The target was a WGR domain containing protein: MVKVYEWLNKEKARYYKITIETYENTNIVINYLWGGCHSNRGGRKNICVQTEEEAHKCIAKMMRKRKSRGYELIAP

The starting binder was a nanobody, numbered sequentially rather than by an antibody scheme: QVQLVESGGGLVQPGRSLRLSCAASGYDISSGWKAWYRQAPGKQRELVASIYSGDSTSYADSVKGRFTISRDNGKNTVYLQMNSLKPEDTAVYYCNVGIGQYWGQGTQVTVSS

Computed backbone of the complex, before any changes:
């Protein structure tokens, strides 16, 4: 199961993206991707968390941070 | 697996129109970033048009008023309507869903003066 969150800062033409992959056992992988809409530059990282509650906290934190940085949620 | 297949390119005379299609499989295009980029020989890929969050759209200045990005959620397909084509529009056009993540193979558009 895969959940996708995308944020766009329209003025700066930059994006931030999180993909949450849930495997049938215990592992939840959170993939972060960020960059510019006009550039190949950017970054990525991933982390593993053990529970959906931990994953939800990561998403909630990112929601607040992106909003404070002028990003709009465009997915889901 | 996510796959994007572009079609609708070709050789056309200046002033004519083309409609590009990008059929997606393995990815729901109803929300999030969908875009068309293009790359002319010897140039870097450039963003041409984007659509996100329902009907929010953006266009490069060079194509405003001539190109229209749209989508059909039922067919899981993104479109680029290109009107009043100019030789400067000659490029390979690429469909992108998820910024920088999923790309089609490209479709050639050639506008011969």
């Amino acid at each position: 199961m895969v959940k996708v969150y995308e944020w766009l800062n329209k003025e700066k033409a930059r994006y931030y993206k999180i993909t949450i992959e849930t495997y049938e056992n215990t592992n939840i992988v959170i993939n972060y991707l960020w960059g510019g809409c006009h550039s190949n530059r950017g970054g990525r990282k991933n982390i593993c968390v053990q529970t959906e509650e931990e994953a939800h906290k990561c998403i909630a934190k990112m929601m607040r941070k992106r909003k404070s940085r002028g990003y709009e949620l465009i997915a889901p | 697996q996510v796959q994007l297949v572009e079609s609708g390119g070709g050789l056309v005379q200046p002033g004519r129109s083309l409609r590009l299609s990008c059929a997606a499989s393995g990815y729901d295009i109803s929300s999030g970033w969908k875009a068309w980029y293009r790359q002319a020989p010897g140039k870097q890929r450039e963003l041409v048009a984007s659509i996100y969050s329902g009907d929010s759209t953006s266009y490069a200045d060079s194509v405003k008023g001539r190109f229209t990005i749209s989508r059909d959620n039922g067919k899981n397909t993104v479109y680029l309507q290109m009107n009043s084509l100019k030789p400067e529009d000659t490029a390979v056009y690429y469909c992108n869903v998820g910024i920088g993540q999923y790309w089609g193979q490209g479709t050639q558009v050639t506008v011969s003066s």

Every structure and binding effect described here was predicted by computation, not measured.

## Round 1: G32Y

G32Y replaced a CDR1 glycine whose backbone hydrogen-bonded to that of target I74. Introduced into the starting design, the first baseline, it produced a large loss in predicted binding. No reliable pose emerged; the ring may have crowded the closely paired backbones.

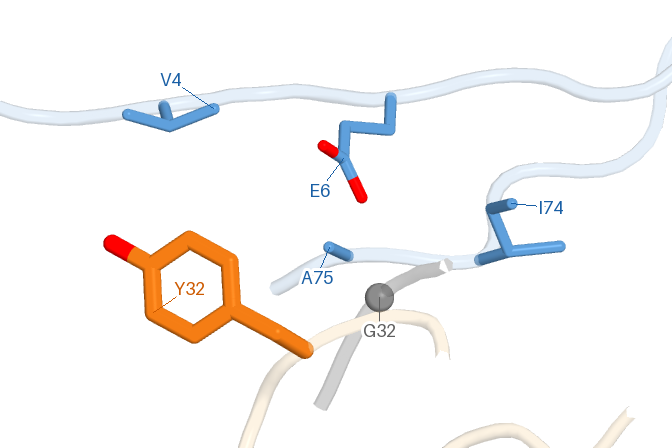
G32Y near target E6 and I74, with the old residue gray, the new orange and the target's residues blue. Only one of the repeated predictions is pictured each time, with dashes for its possible hydrogen bonds; only those that persist from model to model count as bonds in the text.

## Round 2: Y27K

Y27K removed a CDR1 tyrosine that hydrogen-bonded to target E6. This substitution worsened modelled binding sharply. Lysine can pair with glutamate, but the complex was too uncertain to show why it failed here.

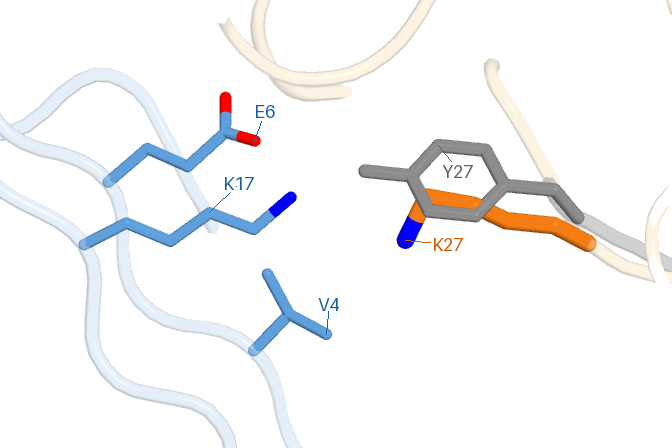
Y27K laid onto the baseline pose, near target V4, E6 and K17.

## Round 3: G100K

G100K added a side chain at a CDR3 position with no steady target contact. In this variant, the binder's predicted hold was stronger, and it became the baseline. K100 rested against target Y15 and hydrogen-bonded to the backbone of target S39, although binder Y27 and Y37 lost their hydrogen bonds. Lysine probably suited the site because its hydrocarbon stem can lie along a ring while its amine reaches a carbonyl.

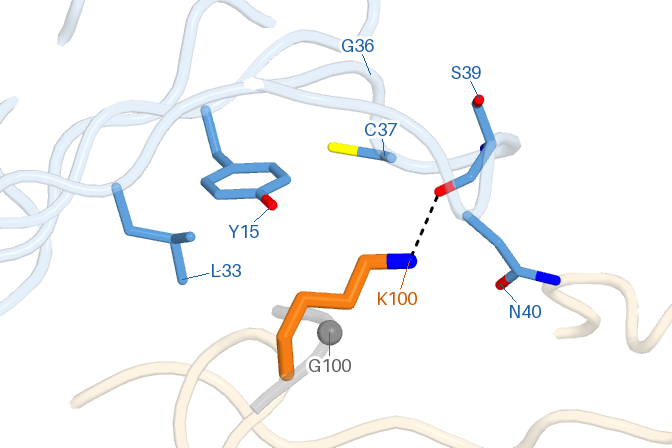
G100K near target Y15 and S39.

## Round 4: I99S

I99S altered a CDR3 isoleucine that packed against target E6 and Y15 and made backbone hydrogen bonds to target E6 and K17. The variant's computed affinity decreased greatly. It had no dependable pose, perhaps because small, polar serine could not replace the nonpolar packing.

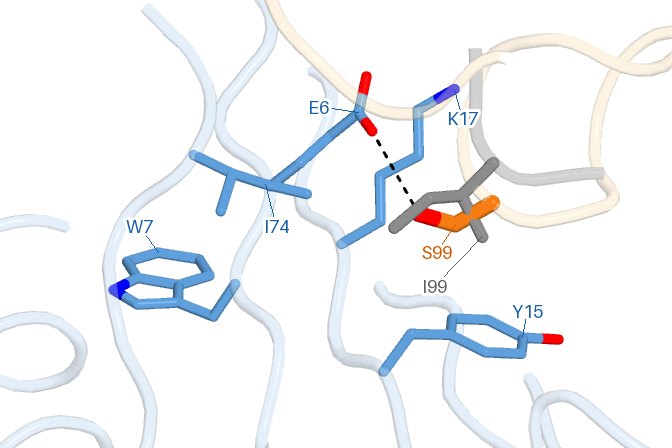
I99S near target E6, Y15 and K17.

## Round 5: S58D/I99F/K100P

S58D/I99F/K100P changed S58 in CDR2, which had no steady contact, and the CDR3 residues lying against target Y15. With these in place, the binder was predicted to fall far short of the baseline, and its position was unresolved. Proline may have distorted the loop while removing lysine's contacts, but the effects could not be separated.

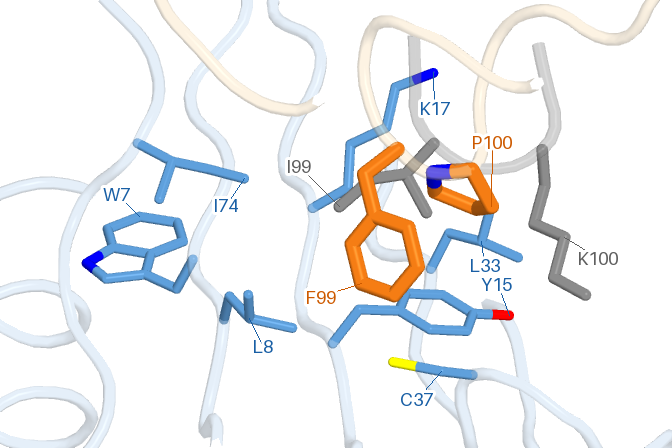
I99F and K100P near target L8, Y15 and C37.

## Round 6: I99V

I99V trimmed one carbon from the side chain touching target E6 and Y15. Introduced into the baseline, it produced a large loss in predicted binding. No trustworthy pose remained. Since valine is also nonpolar and branched, the position seemed to need reach as well as hydrophobicity.

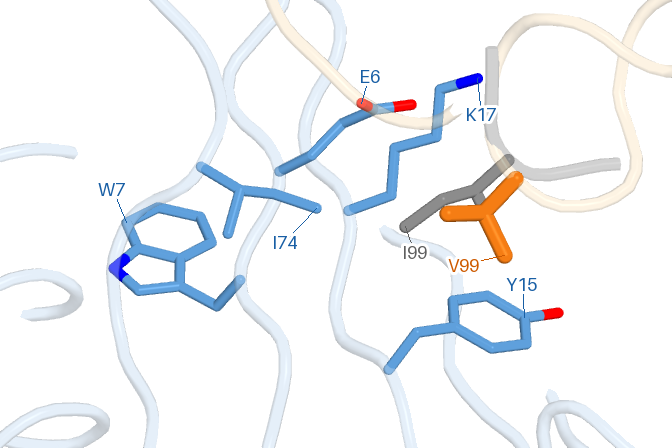
I99V near target E6 and Y15.

## Round 7: G32L/S56D/I99L

G32L/S56D/I99L replaced the glycine paired with target I74, a CDR2 serine grazing target K10, and the isoleucine against target E6 and Y15. The combination worsened modelled binding severely and left the contacts undefined. Bulk at binder position 32 was a plausible cause, as in round 1, though either other substitution could have contributed.

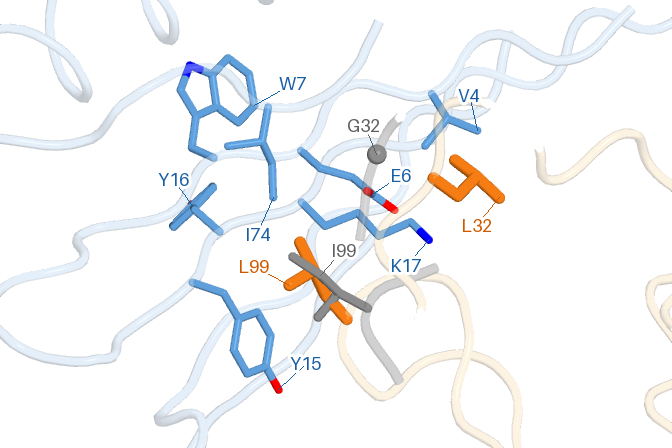
G32L and I99L near target E6, Y15 and I74.

## Round 8: G98L

G98L enlarged a CDR3 glycine that only brushed target E6 and K17. In this variant, the computed hold on the target was stronger, so leucine joined K100 in the baseline. L98 packed against target V4 and E6, probably helping by covering exposed strand surface. Binder K100 meanwhile exchanged its bond to target S39 for contact with target L33.

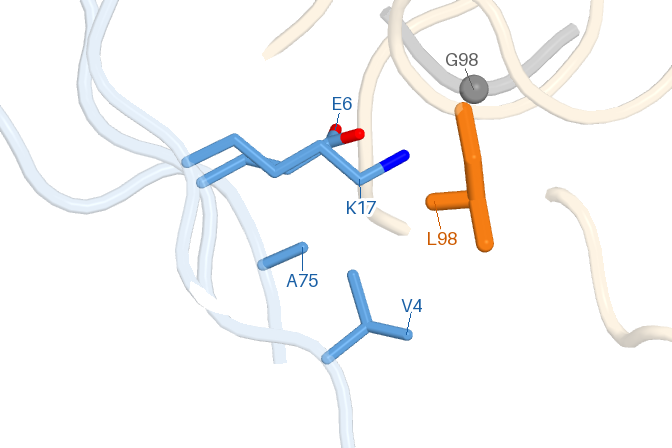
G98L near target V4 and E6.

## Round 9: I99F

I99F, now alone, replaced the isoleucine lying on target E6 and Y15. Predicted affinity was roughly maintained, and the baseline stood. The ring kept that packing and reached target W7, L8 and I74, while binder Y27 and Y37 regained their hydrogen bonds. However, binder W33, L47 and K100 each lost some packing, which may have cancelled the gains.

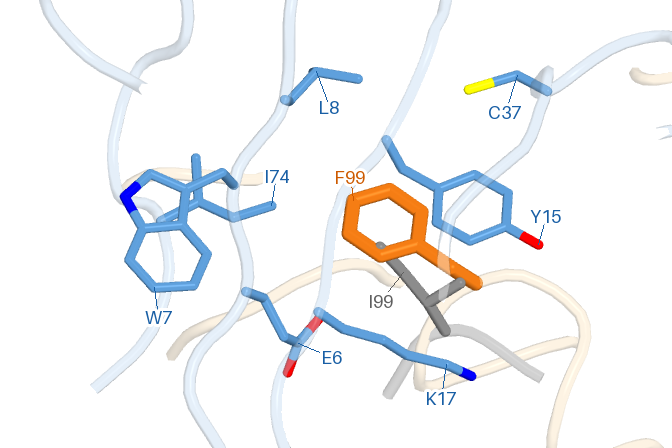
I99F near target W7, L8, Y15 and I74.

## Round 10: S31W/S53H/L98K

S31W/S53H/L98K changed a serine skimming target I74 and P76, another hydrogen-bonded to target E72, and the leucine on target V4 and E6. With all three in place, the binder was predicted to underperform the baseline badly. No credible pose was found, so crowding, a lost hydrogen bond and lost packing all remained possible causes.

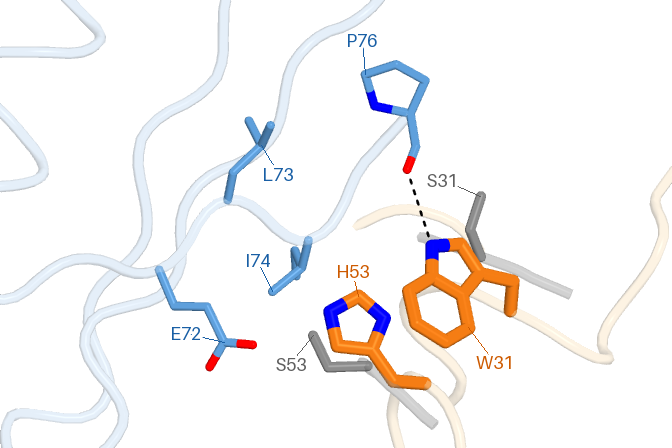
S31W and S53H near target E72, I74 and P76.

## Round 11: L98V

L98V shortened the side chain covering target V4 and E6. Introduced into the baseline, it produced essentially no net change in computed binding and was not kept. Valine touched the same residues, suggesting that a smaller nonpolar group sufficed there.

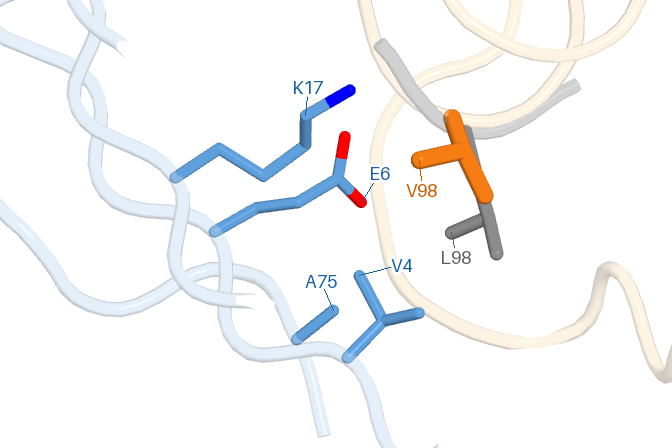
L98V near target V4 and E6.

## Round 12: Q101E

Consider Q101E, which replaced a CDR3 glutamine hydrogen-bonded to target K17. It worsened predicted binding, even though E101 formed a salt bridge with that lysine. Nearby contacts shifted, with binder K100 leaving target L33, but did not clearly explain the loss. A salt bridge does not always repay the cost of stripping water from its charges.

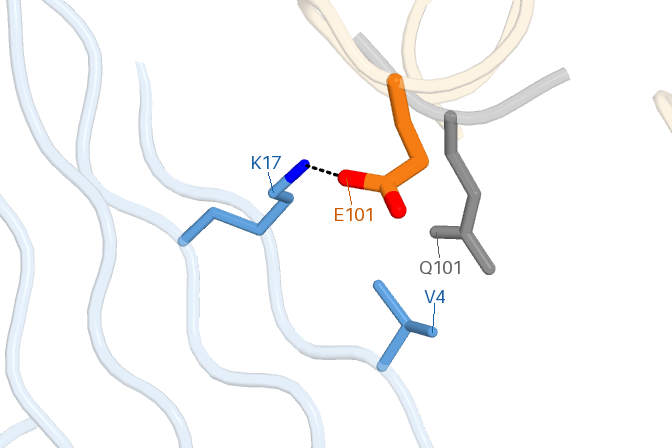
Q101E near target V4 and K17.

## Round 13: S58Y

S58Y put a ring on a CDR2 position that scarcely reached target K10. In this variant, the modelled hold was weaker. Y58 lay against target H38, while binder framework residue L47 lost contact with target C37. The new packing may have disturbed the existing fit against that target loop.

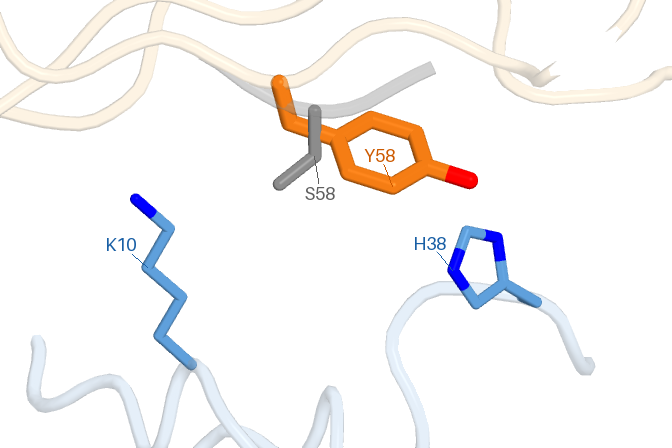
S58Y near target K10 and H38.

## Round 14: W33Y

W33Y replaced a CDR1 tryptophan that touched target L8, C37 and I74 and hydrogen-bonded through its backbone to target E6. The variant's predicted affinity decreased steeply. Of those contacts, tyrosine kept only I74, and new hydrogen bonds elsewhere did not compensate. The larger indole was probably needed to span the nonpolar patch.

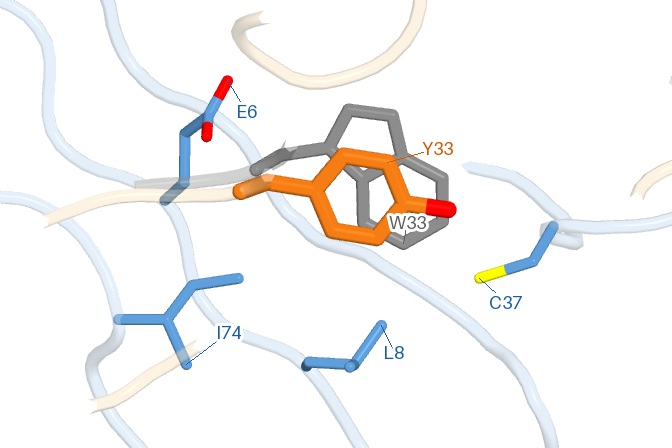
W33Y near target L8, C37 and I74.

## Round 15: K100R

K100R exchanged the lysine resting on target Y15 and L33 for another cation. With arginine in place, the binder appeared to match the baseline in predicted binding, and lysine stayed. R100 hydrogen-bonded to the target backbone at G36 and S39, apparently an even trade for the lost packing.

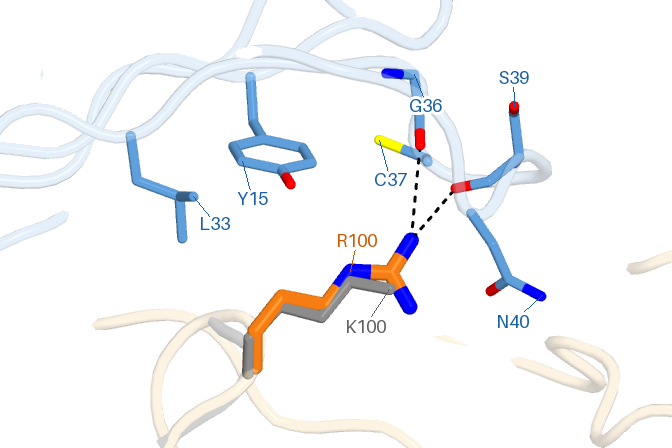
K100R near target Y15, G36 and S39.

## Round 16: L98G/I99F/Q101E

L98G/I99F/Q101E changed the leucine on target V4 and E6, the isoleucine on target E6 and Y15, and the glutamine bonded to target K17. Introduced together, they produced a gain in predicted binding and gave the new baseline.

The backbone of G98 hydrogen-bonded to target K17, and E101 formed a salt bridge with the same lysine. F99 spread across target E6, W7, L8, Y15 and I74, while binder Y27 and Y37 recovered their hydrogen bonds. Separately, I99F had been neutral, Q101E harmful, and glycine inferior to leucine, so the substitutions seemed to depend on one another. Glycine's flexibility may have let the loop seat both ring and charge.

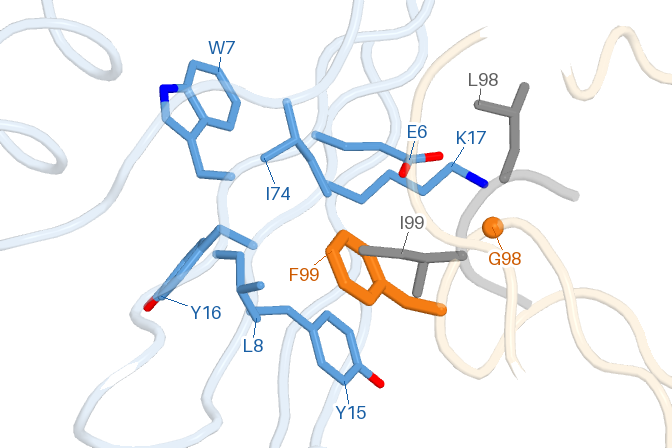
L98G and I99F near target E6, L8, Y15 and K17.

## Round 17: E101G

Consider E101G, which removed the glutamate paired with target K17. It worsened computed binding and was discarded. G101 hardly reached the lysine, binder F99 lost contact with target W7, and binder K100 with target C37. In this setting, glutamate probably helped to steady the loop.

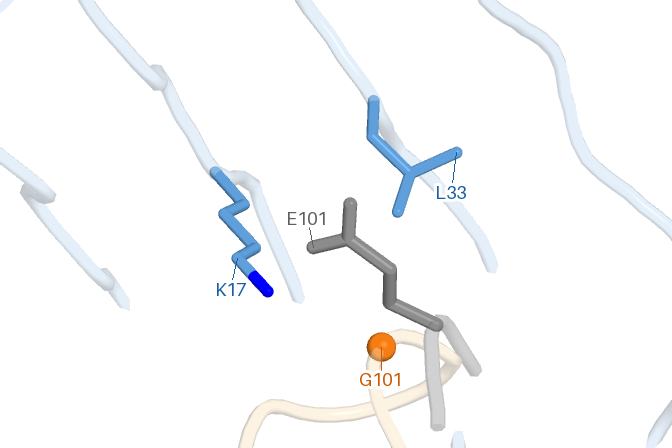
E101G near target K17 and L33.

## What the predictions favored

The best design came from round 16 and carried I99F/G100K/Q101E relative to the start, which it was predicted to outbind by a wide margin. Its interface was modelled with confidence, and its sequence was: QVQLVESGGGLVQPGRSLRLSCAASGYDISSGWKAWYRQAPGKQRELVASIYSGDSTSYADSVKGRFTISRDNGKNTVYLQMNSLKPEDTAVYYCNVGFKEYWGQGTQVTVSS

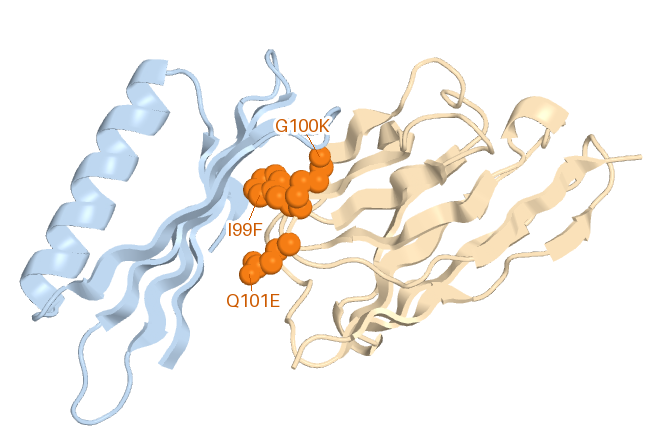
The final complex, with the target pale blue, the binder pale orange and side chains differing from the start as orange spheres.

The predictions favored large nonpolar side chains over the target surface formed by L8, Y15, C37 and I74: tryptophan at binder position 33, and isoleucine or phenylalanine at 99. At position 100 they favored lysine or arginine, long enough to reach the target backbone at G36 and S39. Positions 98, 99 and 101 were best treated as a set. Leucine or valine at 98 suited I99 and Q101, but G98 with F99 and E101 did better.

Around this core, the preferred design kept binder Y27 bonded to target E6 and K17, and binder G32 paired with target I74. Binder Y37, L47 and Y52 also made contacts but were never varied. The predictions argued against bulk at 32, lysine at 27, tyrosine at 33 or 58, smaller residues at 99 and glycine at 101. They favored glutamate opposite target K17 only when the neighboring binder loop changed with it.